The starting design was a 120-residue nanobody directed at an anti-sigma factor antagonist from the Bacteroidota/Chlorobiota group.

Target sequence: MHNPSVMSFSVEPLNAETVVIRVGKALDFRNAAEFKAICQEQVQNGVRNFILDFSETGILDSTGLGAIFSLYRQVSPRNGQVVFASVSRPVQVVVQLTRTYKVFRQFPTVEAAQEALQQT

Starting nanobody: DVQLVESGGGLVQPGGSLRLSCAASGDTSRINVMGWYRQAPGKQRELVATILSSGRTKYADSVKGRFTISRDNAKNTVYLQMNSLRPEDTAVYYCNAVKYESPVSFKNYWGQGTLVTVSS

The predicted pose of the binder on its target:
């Protein structure tokens, strides 16, 4: 199978400091570097709150999770947050096995995540 | 480039009302969200209200029910109607626009601010 799709992420700003990143089908060794670059650009633009939308995501590996922790380390000194929205069953297994739920809050929807971040 | 010009600030008694305006000029295509932020003396800048291109609005809890954000697309102008003003609403109010530069990147634009003083 040859799939030339390069763009798997999208970014939607909700305000000057908060973005939604739609992760797409996978976050893994194949695209973790692209994810890190996109997130780093957002941090440089003043974003400190990230909602990661996993609604279409079926694959998360250790390299992808490492990229998420890298983002967390960048924003937490600035009172920023990284939260998960719409986590699929396959990704939830990874989150449970790695105990990632101890670090990242999860919400059933992007809307719920946005409300929780607004109540700081 | 986008330029934002705020107007409508001033001195008002507690319980009074003010309407702030923010006129956007220049290349206003691809603006995704506009909003109002405020900074009181000795405090960090905080989100007051946002309006997305879809028309969806969000408000800080401290202003819900008292402030209304709206937009006139023909004039590229966003408004903040501030009712039932309190001394703690005293701040410099800043307009913000978030404009896409590409599908995965954006830039923040800020106005110079307009002072609102609520005092008896």

All structures and binding outcomes described here were computed rather than measured. Residues are numbered sequentially along each chain, without an antibody numbering scheme.

The nanobody's CDR3 lay along the target's Val11–Ala16 stretch and reached the helix bearing Gln42 and Asn45. From CDR1, Asn32 and Val33 met target Pro13 and Leu14, while framework residues Tyr37 and Trp110 rested against target Ala16. CDR2 contacted a second target helix at Gln114, Glu115 and Gln118. Each variant was made from, and compared with, the best design so far, termed the incumbent.

## Variant 1: Lys58Asn

Lys58, in CDR2, lay against target Gln114 and formed a salt bridge with Glu115. Binding computed for Lys58Asn was essentially unaltered, and the starting design remained the incumbent. Asparagine kept the Gln114 contact and hydrogen-bonded to target Gln118, while binder Val33 reached target Pro13. These gains may have offset the lost charge pair.

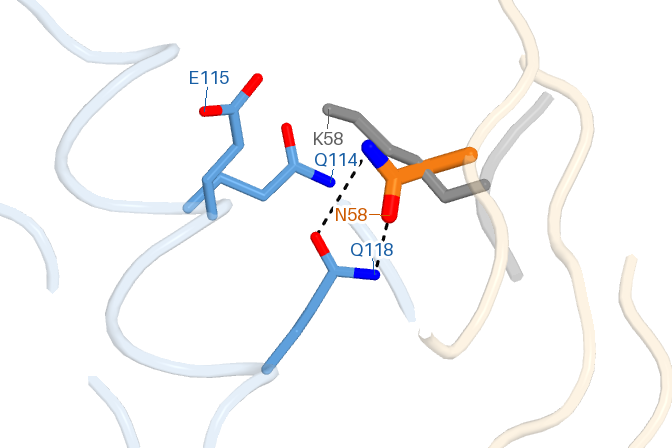
Lys58Asn beside target Gln114, Glu115 and Gln118, with the old side chain gray, the new one orange and target residues blue. Only one of the repeated predictions is pictured each time, with dashes for its possible hydrogen bonds; the text follows the consensus of the predictions, so the two can differ.

## Variant 2: Arg56Leu/Phe106Tyr

Arg56, in CDR2, hydrogen-bonded to target Gln114. Phe106, in CDR3, nestled among target Val11, Pro13, Val19, Gln42 and Val47, its backbone bonded to Asn45. The pair was predicted to leave the nanobody less able to bind and was dropped. Leu56 found no lasting partner, and Tyr106 kept only Val11, Pro13 and Asn45. Binder Asn32 and Tyr59 also lost contacts. Either removing a hydrogen-bond donor or adding a hydroxyl in largely nonpolar surroundings could have been responsible.

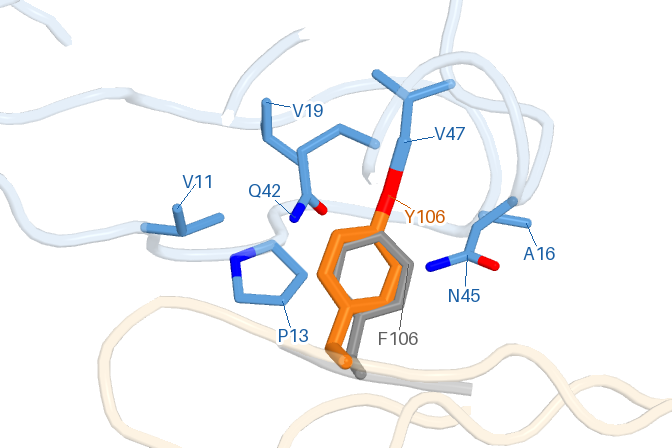
Phe106Tyr with target Val11, Pro13, Val19, Gln42, Asn45 and Val47.

## Variant 3: Tyr100Trp/Phe106Trp

Tyr100, in CDR3, hydrogen-bonded to the backbone of target Val11 and leaned on Pro13, which Phe106 also touched. The prediction classed this pair as strongly affinity-reducing, and it was discarded. No reliable binding arrangement emerged. The larger indole rings may have crowded the surface around target Pro13, although neither was tested alone.

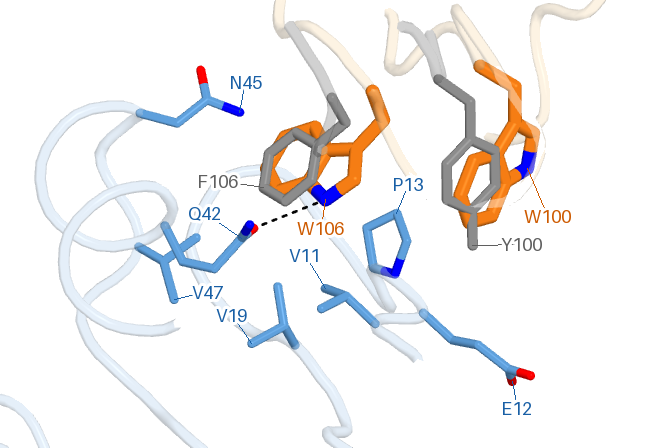
Tyr100Trp/Phe106Trp with target Val11, Glu12, Pro13 and Val19.

## Variant 4: Ser105Phe/Asn108His

In CDR3, Ser105 only grazed target Glu41 and Gln42, whereas Asn108 sat against Ala16 and hydrogen-bonded to the backbones of Ala16 and Asn45. With these substitutions, the complex was expected to form far less readily, so the incumbent stood. The nanobody could not be placed with confidence. Histidine may have been unable to reproduce the amide's bridge between target segments, though the added phenyl ring could also have interfered.

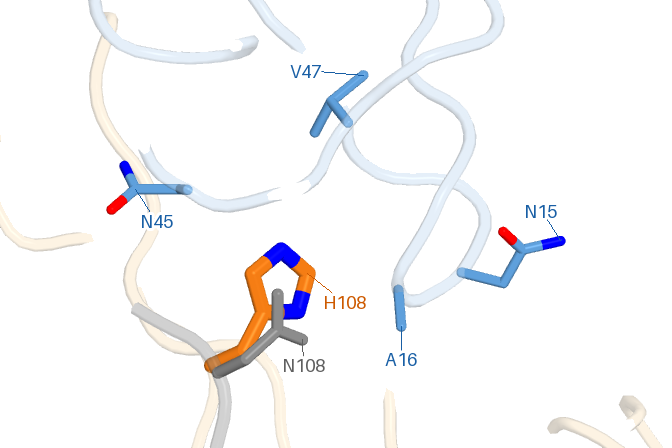
Asn108His with target Asn15, Ala16, Asn45 and Val47.

## Variant 5: Val98Trp

Val98, early in CDR3, rested on target Pro13. Against the target, Val98Trp was predicted to perform far worse than the incumbent and was rejected. Its position on the target was unresolved. Since this was the only substitution, the result suggested that a site suited to a small branched side chain had no room for tryptophan.

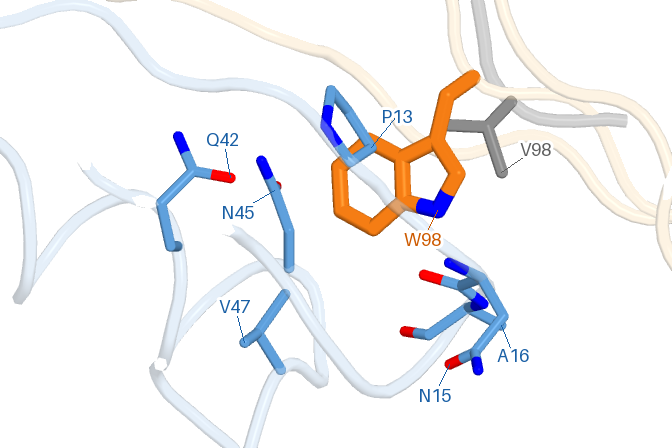
Val98Trp with target Pro13, Asn15, Ala16 and Asn45.

## Variant 6: Tyr100Phe/Asn108Pro

Tyr100 and Asn108 both hydrogen-bonded to the target backbone, the former at Val11 and the latter at Ala16 and Asn45. With Tyr100Phe/Asn108Pro, the modelled complex seemed much more loosely bound, and neither substitution was kept. Phe100 merely brushed target Val11, and Pro108 made only a packing contact with Asn45. Both new side chains lacked hydrogen-bonding groups, a plausible cause of the decline.

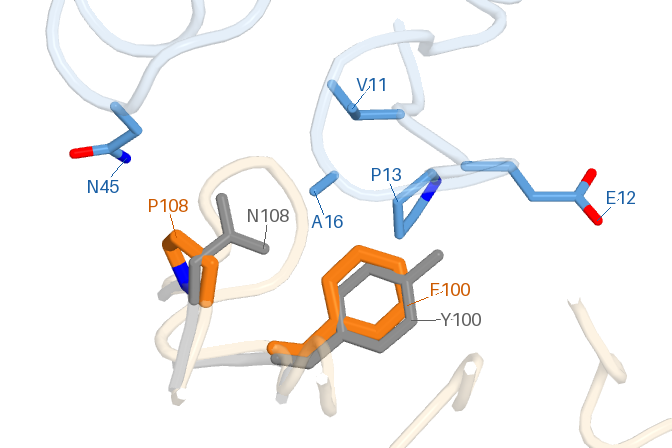
Tyr100Phe/Asn108Pro with target Val11, Pro13, Ala16 and Asn45.

## Variant 7: Tyr59Leu/Asn108Leu

The backbone of Tyr59, in CDR2, hydrogen-bonded to target Gln118, and Asn108 linked target Ala16 and Asn45. Much weaker binding was computed for this pair, which was set aside. Leu59 had no consistent target contact, and Leu108 touched Ala16 without the hydrogen bonds. Leucine approximates asparagine in size, so lost polarity at 108 was a reasonable explanation, though position 59 may have contributed.

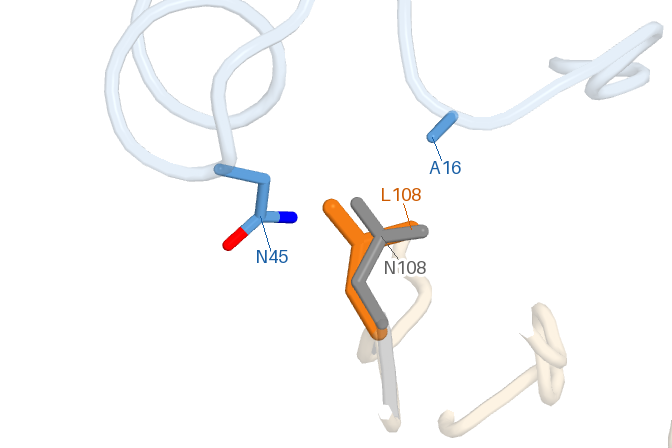
Asn108Leu with target Ala16 and Asn45.

## Variant 8: Tyr100Arg/Pro103Arg

Tyr100 contacted target Pro13 and the Val11 backbone, while Pro103, also in CDR3, scarcely reached Val11. The pair was predicted to leave the nanobody better able to bind, and this variant became the incumbent.

Arg100 preserved the bond to the Val11 backbone and added a salt bridge with target Glu12. Arg103 lay against target Ser10 and formed a backbone-to-backbone hydrogen bond with Val11, although binder Tyr59 lost its bond to target Gln118. Charge pairing may have helped, as may replacing proline, which has no backbone NH to offer a neighboring strand. The contributions were not separated.

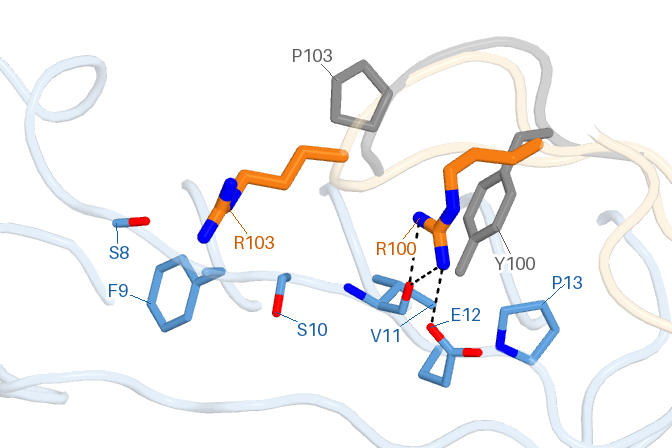
Tyr100Arg/Pro103Arg with target Ser10, Val11, Glu12 and Pro13.

## Variant 9: Tyr59Phe

In the new incumbent, Tyr59 made only marginal contact with target Gln118. Tyr59Phe was classed as affinity-neutral in the prediction and was not adopted. Phe59 regained the backbone hydrogen bond to Gln118, suggesting that neither this bond nor the tyrosine hydroxyl mattered much.

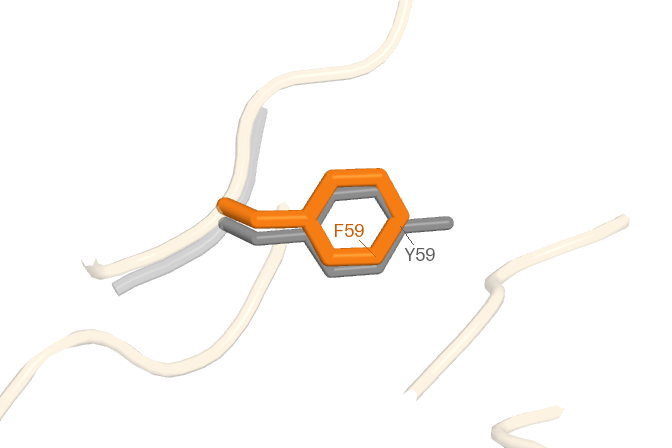
Tyr59Phe, with no target residue near enough to be drawn.

## Variant 10: Arg103Asn

Arg103 touched target Ser10 and paired through its backbone with Val11. After Arg103Asn, the complex was expected to form about as readily, and arginine was retained. Asn103 gave up the Ser10 contact but kept the backbone bond. The main chain therefore appeared more important here than side-chain length or charge.

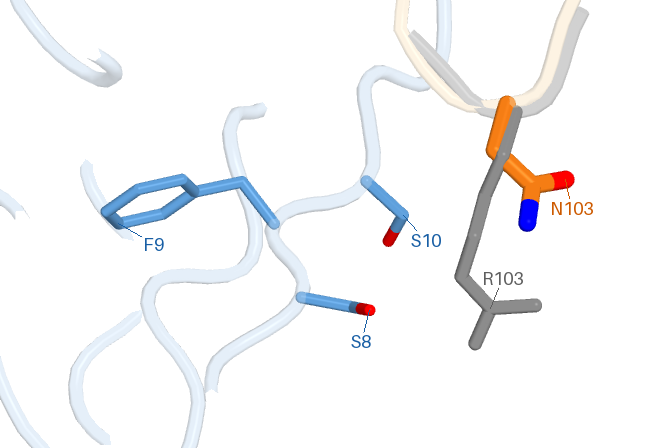
Arg103Asn with target Ser8, Phe9 and Ser10.

## Variant 11: Arg103Phe/Val104Gly

Arg103 lay along target Ser10 and Val11. Its neighbor Val104 fitted against target Phe9, Val11 and Ile38, with a backbone bond to Gln42. The variant was predicted to perform worse than the incumbent and was not carried forward. Phe103 lost the Val11 pairing and only skimmed target Met7, Gly104 kept just the Gln42 bond, and binder Arg100 lost its salt bridge. Glycine may have vacated a hydrophobic patch and loosened the loop, but phenylalanine could equally have displaced it.

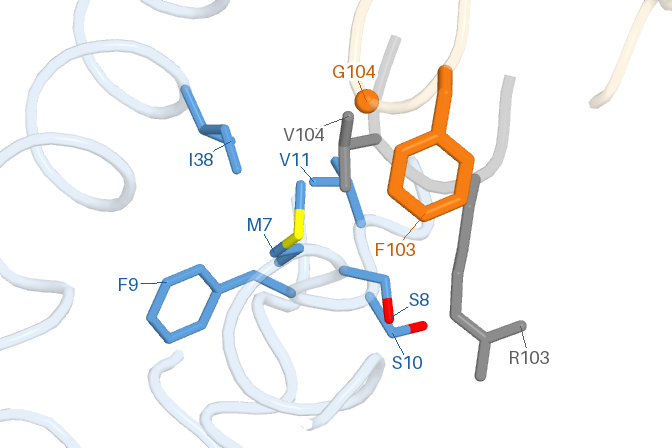
Arg103Phe/Val104Gly with target Met7, Phe9, Ser10, Val11 and Ile38.

## Variant 12: Thr50Glu/Phe106Lys

Thr50, in CDR2, lightly touched target Leu14 and Asn15. Phe106 now rested on target Val11 and Pro13, its backbone still bonded to Asn45. With both substitutions, the modelled complex appeared far more loosely bound, and the incumbent was unchanged. Glu50 hydrogen-bonded to target Asn15, which binder Val98 also reached. Lys106 contacted target Pro13 and Val19 and kept the Asn45 bond, but left Val11. The cost of burying charge at either position may have outweighed the added contacts.

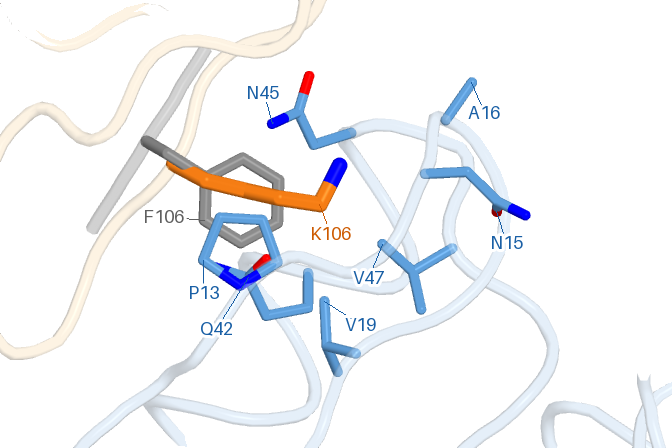
Phe106Lys with target Pro13, Val19, Gln42, Asn45 and Val47.

## Variant 13: Tyr59Thr/Phe106Asp

Tyr59 sat at the fringe, near target Gln118, while Phe106 covered target Val11 and Pro13. Computed binding was far weaker for this pair, and it was rejected. No dependable model of the complex was obtained. A short, charged aspartate facing nonpolar residues was the likelier cause, though an effect of threonine was not excluded.

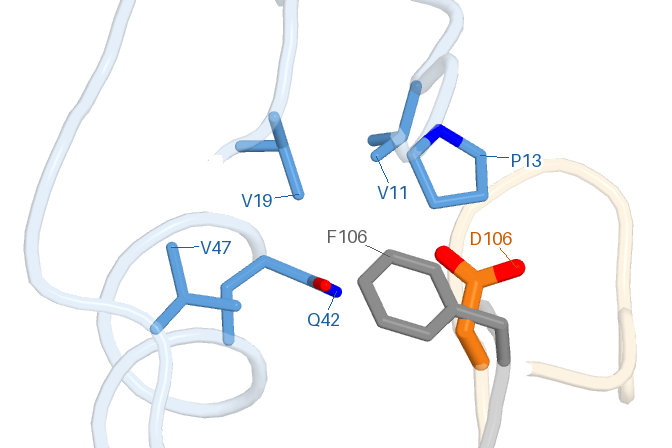
Phe106Asp, overlaid on the earlier design's pose, with target Val11, Pro13, Val19, Gln42 and Val47.

## Variant 14: Ser105Arg

In the incumbent, Ser105 hydrogen-bonded to target Glu41. Ser105Arg was predicted to leave the nanobody about as able to bind, so serine stayed. Arg105 lay against Glu41 and formed a salt bridge with it. Exchanging one polar interaction for another may have yielded little once a long, flexible side chain had to be ordered.

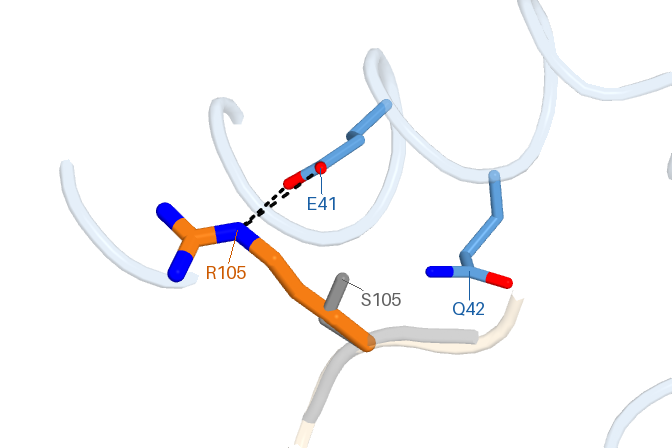
Ser105Arg with target Glu41 and Gln42.

## Variant 15: Thr50Met/Asn108Ile

Thr50 had slight contact with target Leu14 and Asn15, and Asn108 bonded to the backbones of target Ala16 and Asn45. The predicted classification was strongly affinity-reducing, and the pair was discarded. The nanobody's placement was uncertain. Isoleucine could not supply the amide's hydrogen bonds, consistent with the earlier variants at 108, but methionine may have shared the blame.

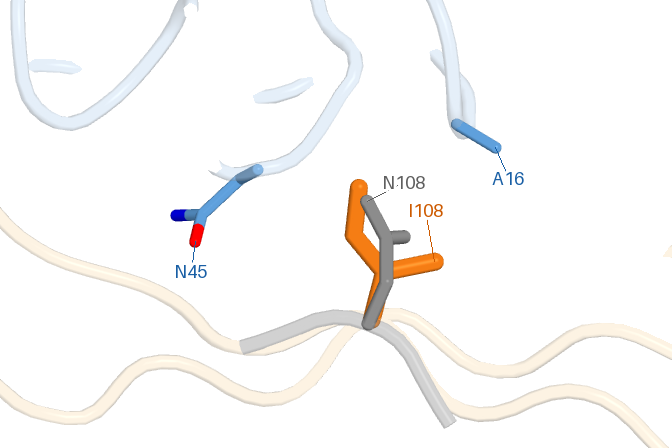
Asn108Ile with target Ala16 and Asn45.

## Variant 16: Thr50Trp/Val104Ile

Thr50 bordered target Leu14 and Asn15, while Val104 met target Phe9, Val11, Ile38 and Gln42. With these substitutions, the complex was expected to form less readily, and neither was retained. Trp50 bonded to the Leu14 backbone and touched target Asn15 and Gln118, and binder Leu47 also reached Asn15. Ile104 kept Ile38 and the Gln42 bond but lost Phe9 and Val11. Extra bulk at either site may have shifted CDR3 away from the target strand.

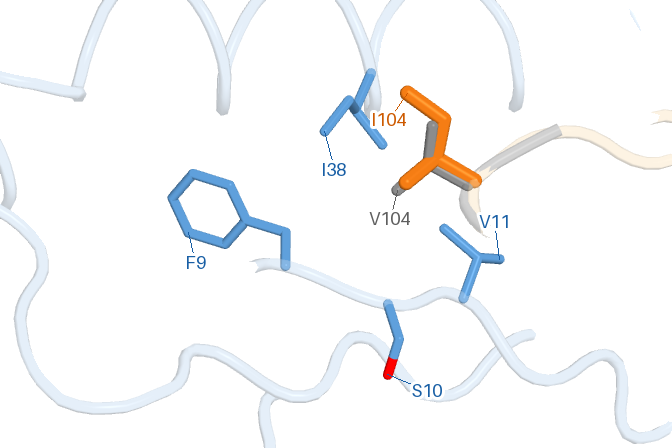
Val104Ile with target Phe9, Ser10, Val11 and Ile38.

## Variant 17: Phe106Leu

Phe106 rested against target Val11 and Pro13, with its backbone bonded to Asn45. Phe106Leu was predicted to outperform the incumbent and replaced it. Leucine preserved those contacts. Binder Asn108 gained packing and a backbone hydrogen bond with target Asn45, while binder Val104 lost its bond to target Gln42. A smaller side chain that remained nonpolar may have let the loop settle closer to Asn45.

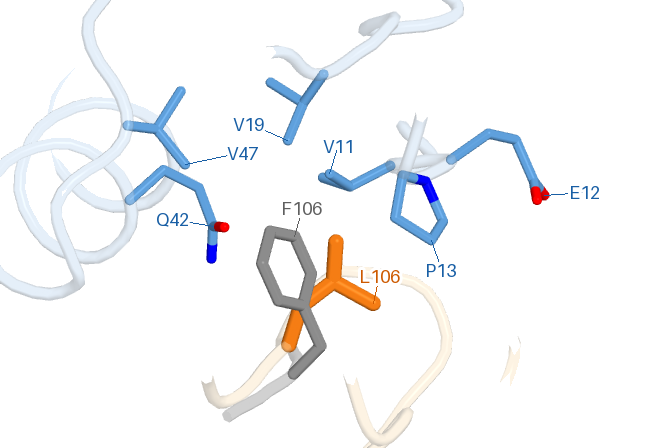
Phe106Leu with target Val11, Pro13, Val19, Gln42 and Val47.

## Final design and target preferences

The best design overall carried Tyr100Arg/Pro103Arg/Phe106Leu. It was predicted to bind far better than the starting nanobody, with a confidently modelled interface.

Final nanobody: DVQLVESGGGLVQPGGSLRLSCAASGDTSRINVMGWYRQAPGKQRELVATILSSGRTKYADSVKGRFTISRDNAKNTVYLQMNSLRPEDTAVYYCNAVKRESRVSLKNYWGQGTLVTVSS

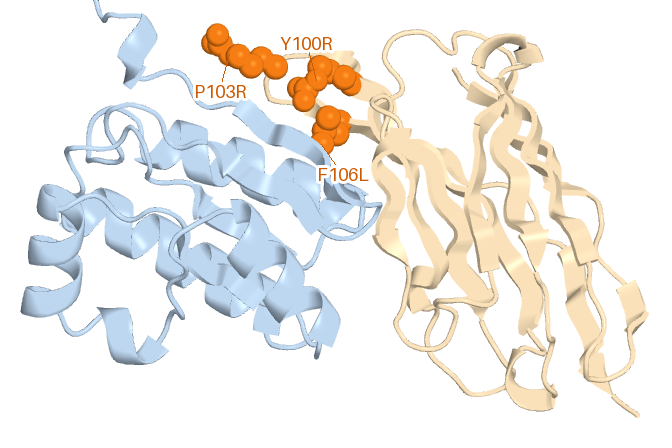
The final complex, with the target pale blue, the nanobody pale orange and side chains differing from the start as orange spheres.

The predictions favored a CDR3 that followed the target from Phe9 to Ala16, combining backbone hydrogen bonds with compact hydrophobic side chains. The preferred binder residues were Val98 against target Pro13, Val104 against Phe9 and Ile38, and Leu106 against Val11 and Pro13. Polar support came from Arg100, which engaged target Glu12 and the Val11 backbone, and from arginine or asparagine at 103, pairing with Val11 through the main chain. Asn108 bridged target Ala16 and Asn45, and every variant lacking it had much weaker predicted binding, although each carried a second substitution.

Around this core, binder Asn32, Val33, Tyr37 and Trp110 covered target Pro13, Leu14 and Ala16, while Arg56 and Lys58 paired with the acidic helix at Glu111 and Glu115. Positions 58, 59 and 105 each tolerated a substitution without a predicted gain. The clearest thing to avoid was tryptophan at 98. On the less direct evidence of paired substitutions, the predictions also disfavored charged or larger aromatic residues at 106, glycine or isoleucine at 104, larger residues at 50, and loss of hydrogen bonding at 100 or 108.